# Side-chain chemistry at the interface between a minibinder and a phage head closure protein

The site considered here poses a problem of mixed chemistry. On the phage head closure protein from Sphingomonas, leucine, valine and alanine side chains lie among arginines and acidic residues, so a binder must cover nonpolar surface while accommodating charges of both signs. The binder is a helical protein of 66 residues. All structures and binding outcomes below are computational predictions, and none comes from an assay.

Target sequence: MKRGKGLSSRLNNEIEIVRKVETDTGTGGSTESWQVLAKVPAEVICLSGREVLTEKVLQGIRVYRITIRHRTDVSEECQVRYGDEDLNIRAALDPKGQREETVILADTDGALPTR

Starting binder sequence: GESIEEELEELVEKAKEALKKGSPKTAKAIMLDYLKRRVKLGPSDDAFLIFFAADRVIKEWEKENQ

Predicted complex (target, then binder):
């Protein structure tokens, strides 16, 4: 039995981090589109279990804890793509403060389609 | 359980107090600080679930009190 897993062995899924951009058109208007900031390895955990929270407050949405290697350009204005799901980011933080990882808290509530 | 509900209610009340003073940034900071403190105590999916729940409750409260 392994003693424990380091960060690289936990990052066995993949996500895309996207942000909305407005592009000026040559026809006098602008368009909104989604730019991929990064496609990165990730640990993706769908949080479940506490009926009082999931059935009363979080009903009808999936919530995820996502761990990636540290970066500073992820904010609530970005979205995550995970498989066929688009996710809104509620927080992106470095909980240990060691600049080794970034934890993204994201869910399906109100996410805009990005494709 | 009961302690999860109490933690959620306490967190939400603190965040609402900040919103009543006109400080949405302080409300979010309170919820993030709660999460950081709870994570330092050890692995806990409960802390993340409480954060998601509080954030959603606070957003709904803001809509109702605009």
């Amino acid at each position: 039995m392994k003693r424990g897993k380091g960060l690289s062995s936990r990052l066995n899924n993949e996500i895309e981090i996207v942000r909305k951009v407005e592009t000026d058109t040559g026809t006098g208007g602008s368009t909104e589109s989604w730019q991929v900031l990064a496609k990165v390895p990730a640990e993706v955990i769908c949080l479940s279990g506490r009926e009082v929270l999931t059935e009363k407050v979080l009903q009808g949405i999936r919530v995820y804890r996502i761990t990636i290697r540290h970066r500073t350009d992820v904010s609530e204005e970005c979205q995550v793509r995970y498989g066929d799901e688009d996710l809104n980011i509620r927080a992106a933080l470095d909980p240990k403060g060691q600049r080794e990882e970034t934890v993204i808290l994201a869910d399906t509530d109100g996410a805009l389609p990005t494709r | 359980g009961e302690s999860i509900e109490e933690e959620l209610e306490e967190l939400v009340e603190k965040a609402k107090e900040a919103l009543k003073k006109g400080s949405p940034k302080t409300a979010k900071a309170i919820m993030l600080d709660y999460l950081k403190r709870r994570v330092k105590l050890g692995p806990s999916d409960d802390a993340f679930l409480i954060f998601f729940a509080a954030d959603r409750v606070i957003k709904e409260w803001e809509k109702e009190n605009q």

In the starting model, the binder's third helix lays F48, F51 and F52 against the target's strands, flanked by the charged D45, D46 and R56. Its second helix reaches target E76 and the stretch from R90 to P95, while its first touches target V52 and L53. Each candidate carries one or more swaps in the binder and is compared with the current lead, initially the starting design.

## 1. K40A, D46P and F48Y

Together, K40A, D46P and F48Y leave the modelled interaction essentially unchanged. On helix 2, position 40 gives up a glancing contact with target P95. On helix 3, proline forfeits the salt bridge to target R50, but binder D45 takes it up, which may compensate. Y48 keeps the phenylalanine's contacts with target R65 and L105 and adds L47. The starting design remains the current lead.

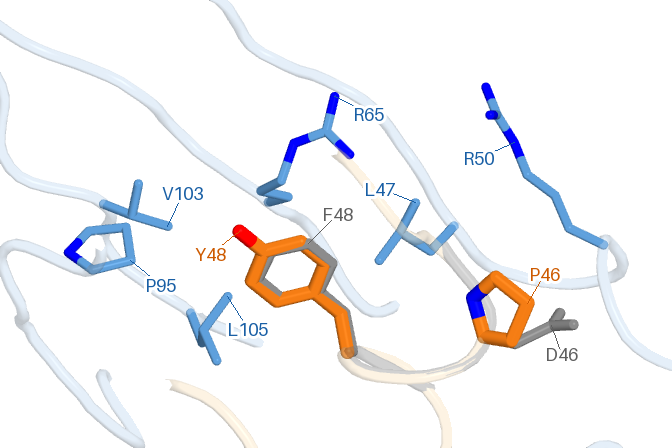
F48Y and D46P near target L47, R50, R65 and L105, with old side chains in gray, new ones in orange and target residues in blue. In every panel, a dashed line is a polar contact in that particular model; some don't hold up in repeat predictions, and the text doesn't count them.

## 2. F52M

F52M makes no appreciable difference to the modelled interface, and is not kept. Methionine loses the ring's contacts with target L47, L58 and Y64 but still lies against V63, R90 and L105 through D107. An aromatic ring appears dispensable here.

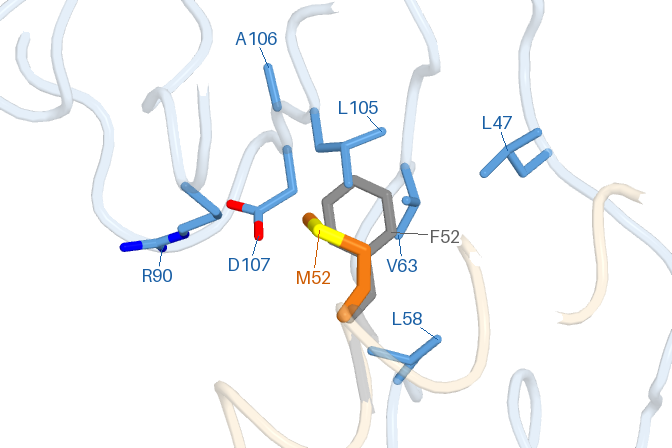
F52M with target L47, L58, V63, R90 and L105 through D107.

## 3. L32M

The L32M swap is predicted to stabilize the complex. Leucine on helix 2 only grazes target A91, whereas methionine packs against it, and binder L35 gains target L105. The longer, flexible side chain plausibly fills this nonpolar region better, although binder K28 loses a hydrogen bond and K36 a packing contact. This candidate becomes the current lead.

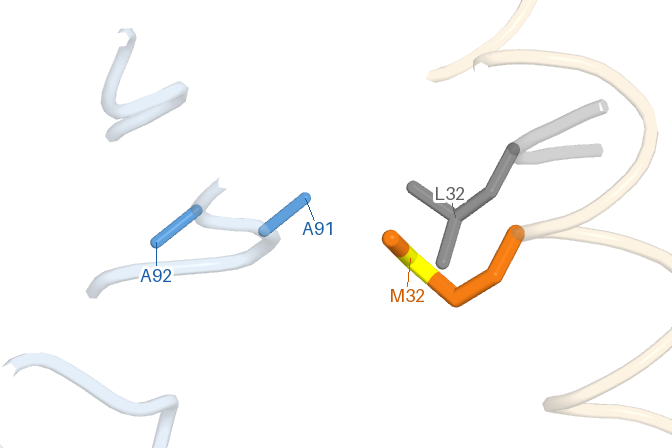
L32M beside target A91 and A92.

## 4. I4V

With I4V, the modelled interaction gets weaker. The shortened helix 1 side chain keeps target L53 and exchanges E51 for R50. Valine may bury less surface, but the contacts offer no clear explanation. The lead keeps isoleucine.

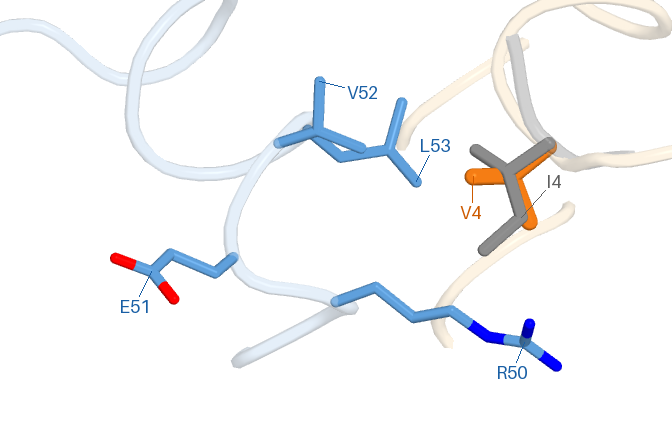
I4V beside target R50, E51, V52 and L53.

## 5. L8K

L8K is computed to be unfavorable and is dropped. Leucine at this helix 1 position has no consistent partner on the target, while lysine forms a salt bridge with target E55. The binder shifts, however, and its M32 and L35 lose target A91 and L105 respectively. The new ion pair seems not to repay the lost packing.

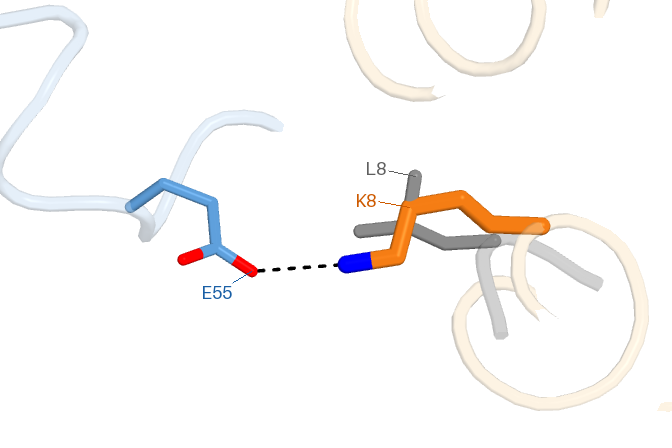
L8K with target E55.

## 6. F48V, L49I and D55G

The modelled interface deteriorates when F48V, L49I and D55G are combined on helix 3. V48 no longer reaches target R65, I49 adds target L53 to its neighbors, and G55 abandons the aspartate's salt bridge with target R90. Glycine also tends to loosen helices. The cost cannot be assigned to one swap, and none is kept.

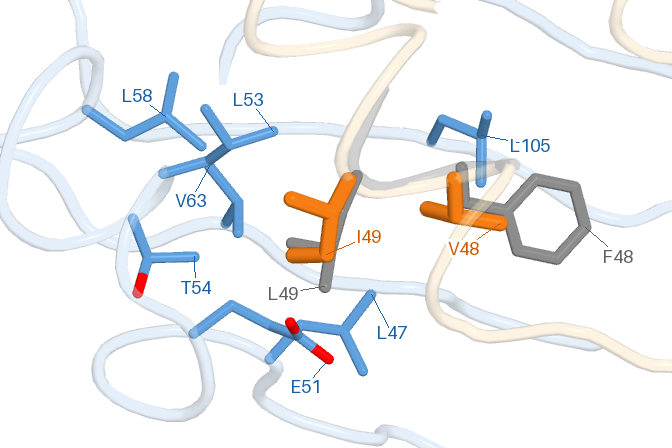
L49I and F48V among target L47, L53, T54 and L105.

## 7. V39E

V39E is predicted to destabilize the complex substantially. Glutamate preserves this helix 2 position's contact with target P95 and adds a salt bridge to target R65, while binder L35 loses target L105. Shedding water from a carboxylate beside nonpolar surface may cost more than the bridge returns. The lead stands.

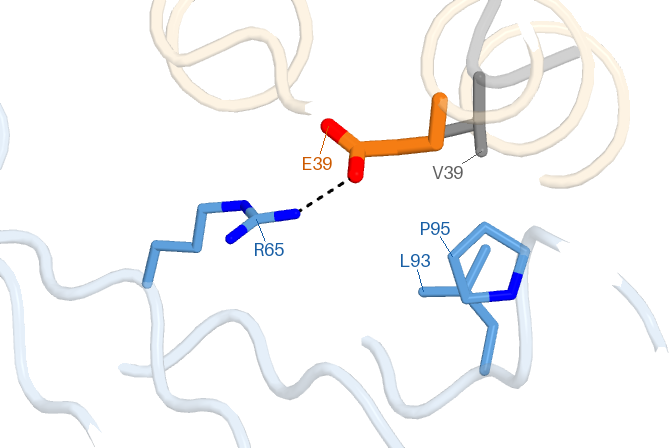
V39E with target R65, L93 and P95.

## 8. M32Y, L35F and F51W

Introducing M32Y, L35F and F51W makes the modelled interaction much weaker. Y32 adds target L93 to A91, F35 trades target L105 for P95, and W51 retains target R90, A91 and L105. Enlarging these neighboring side chains together could crowd the surface, though the contacts do not establish this. The candidate is set aside.

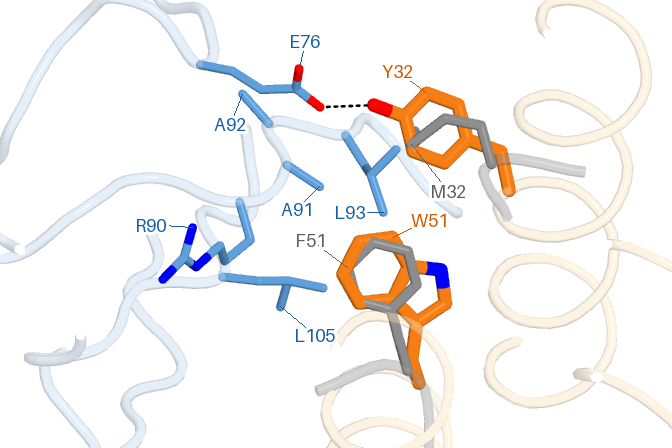
F51W and M32Y near target R90, A91, L93 and L105.

## 9. F51D

For F51D, the computed effect is strongly unfavorable. Phenylalanine on helix 3 covers target R90, A91 and L105, whereas the aspartate variant cannot be placed reliably on the target. Despite the nearby arginine, the position probably needs nonpolar bulk, and the lead retains F51.

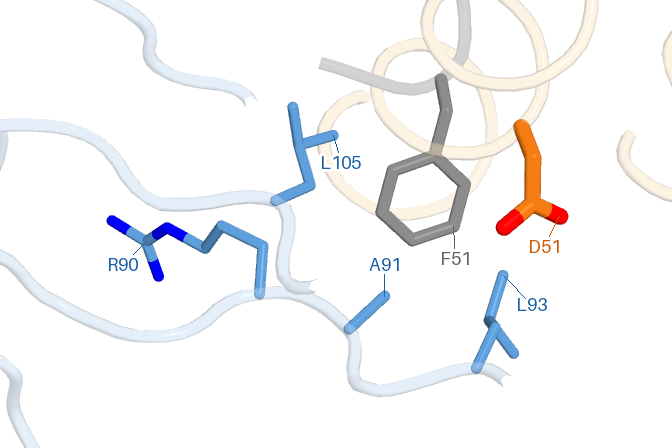
F51D with target R90, A91, L93 and L105.

## 10. F52A

After F52A, the modelled interaction is about as strong as before. Broad packing shrinks to faint contact with target L58, V63, R90, L105 and D107. The contacts do not explain this tolerance, but it agrees with F52M: a residue can touch much of the target without being essential. The lead is unchanged.

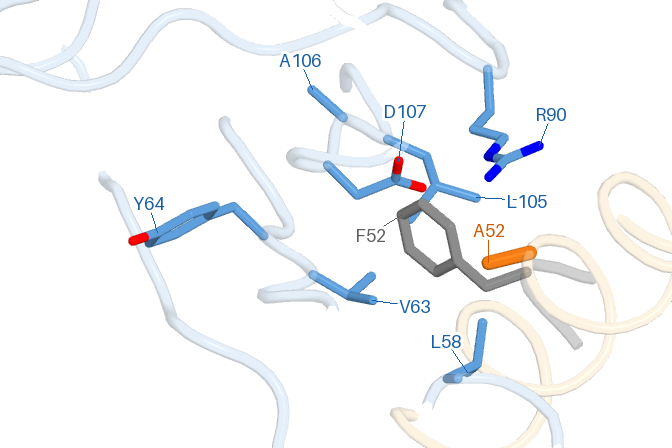
F52A among target L58, V63, Y64, R90, L105 and D107.

## 11. L49Q, A53F and D55Y

The modelled interface deteriorates sharply with L49Q, A53F and D55Y, all on helix 3. Q49 loses the leucine's firm packing on target L47 and T54. F53 keeps target V57 and reaches L53, but leaves T54 and L58. Y55 replaces the salt bridge to target R90 with a hydrogen bond and packing. Added polarity, added bulk or lost charge could each contribute, and the set is discarded.

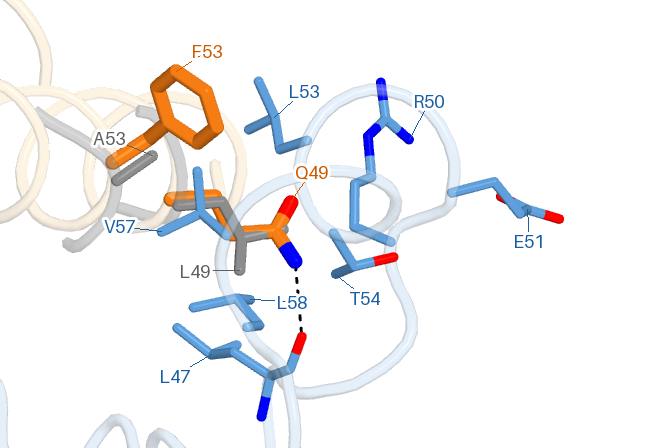
L49Q and A53F near target L47, L53, T54, V57 and L58.

## 12. L35D

L35D is predicted to destabilize the complex severely. Leucine on helix 2 rests on target L93 and L105, and with aspartate no dependable binding arrangement emerges. A carboxylate is presumably a poor partner for these leucines, so L35 stays.

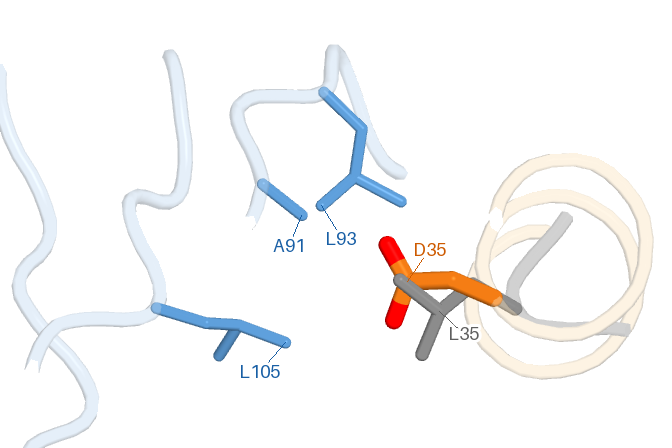
L35D, overlaid on the earlier design's pose, with target A91, L93 and L105.

## 13. R56G

R56G makes the modelled interaction far weaker. The arginine on helix 3 hydrogen-bonds to the backbone of target V57 and Q59, packs against V57 and I61, and pairs with D109. Glycine merely brushes target K56, and the binder moves. Arginine likely acts as an anchor, though glycine's flexibility may add to the loss. The swap is not adopted.

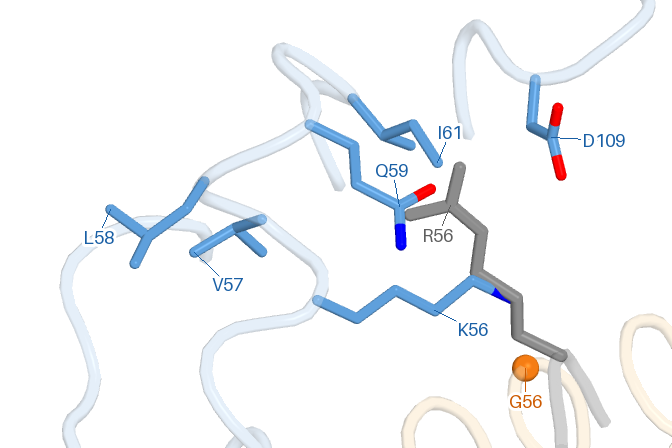
R56G with target K56, V57, Q59, I61 and D109.

## 14. V39N

The computed effect of V39N is unfavorable, and the lead keeps valine. Asparagine still contacts target P95, but binder L35 again loses target L105. Taken with the larger penalty for glutamate, this suggests that position 39 suits a nonpolar side chain and tolerates a negative charge less well than a neutral amide.

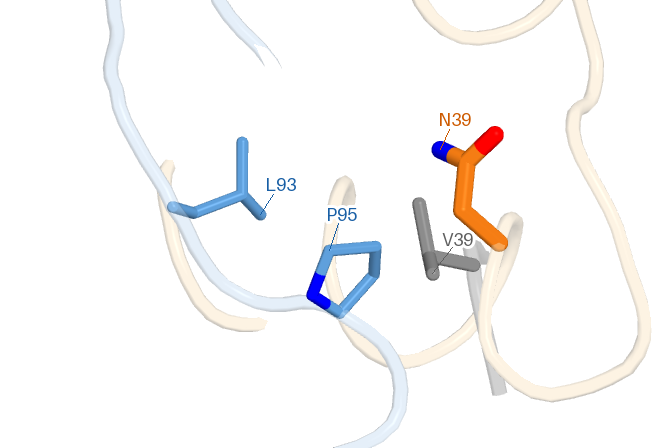
V39N beside target L93 and P95.

## 15. K28F, L35F and D45G

Combining K28F, L35F and D45G is computed to be highly unfavorable. The swaps remove the salt bridges from K28 to target E76 and from D45 to target R50 and R65, and enlarge the residue lying on target L93 and L105. The variant has no reliable placement, so the separate effects are unknown. None is carried forward.

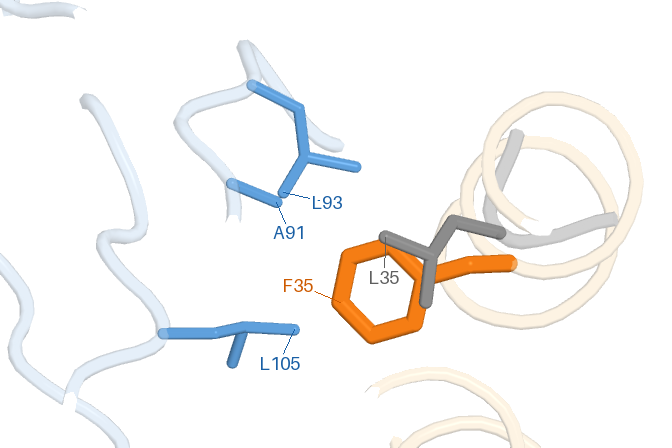
L35F, overlaid on the earlier design's pose, with target A91, L93 and L105.

## 16. Y34W, F48Y and K59R

With Y34W, F48Y and K59R, the modelled interface improves. Position 34 on helix 2 has no lasting target contact before or after. Y48 keeps target R65 and L105 and exchanges L47 for V103. On helix 3, R59 remains near the like charge of target R90, but now packs against it and forms salt bridges with target D107 and D109. These bridges are a plausible source of the gain, although no candidate tests K59R alone. This candidate becomes the current lead.

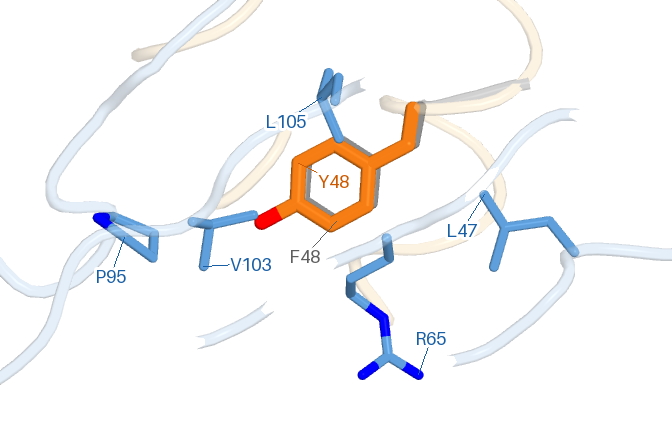
F48Y with target L47, R65, V103 and L105.

## 17. F52Y, A53S and R56M

F52Y, A53S and R56M together are predicted to destabilize the complex. Y52 hydrogen-bonds to target D107 but loses much of its packing, and S53 leaves target V57 and L58. M56 contacts target V57 without the arginine's backbone hydrogen bonds or its bridge to D109. That loss echoes R56G, but the other swaps may share the cost. The lead stands.

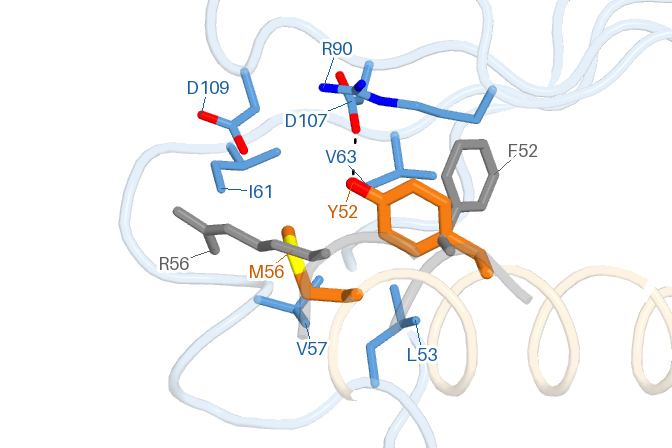
F52Y and R56M near target V57, I61, V63, R90, D107 and D109.

## The resulting design

Candidate 16 is the best overall, carrying L32M, Y34W, F48Y and K59R. Its modelled interaction is much stronger than that of the starting design, and its interface is predicted with confidence.

Final binder sequence: GESIEEELEELVEKAKEALKKGSPKTAKAIMMDWLKRRVKLGPSDDAYLIFFAADRVIREWEKENQ

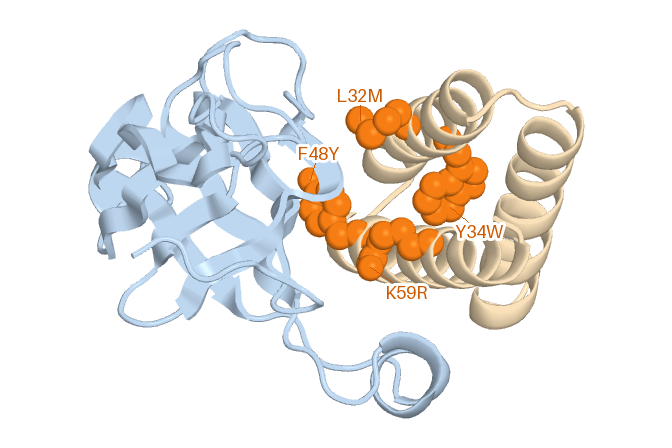
The final complex, with the target in pale blue, the binder in pale orange and side chains that differ from the start as orange spheres.

## What the target asks of a binder

The predictions favor nonpolar cover over the target's A91, L93, P95 and L105, supplied by binder M32, L35, V39 and F51. Around this patch, they favor R56 against the target's V57 and Q59 backbone and D109, and isoleucine over valine at binder position 4. Less certainly, since the evidence comes from combined swaps, they support an aromatic residue at binder position 48, arginine at 59 facing target D107 and D109, and retention of binder K28, D45, L49, A53 and D55. Binder position 52 accepts methionine or alanine despite its extensive contacts.

The changes to avoid are acidic residues at binder positions 35, 39 and 51, asparagine at 39, glycine at 56, and simultaneous enlargement of 32, 35 and 51. In these models, a new salt bridge is a poor exchange when it comes with a loss of nonpolar packing.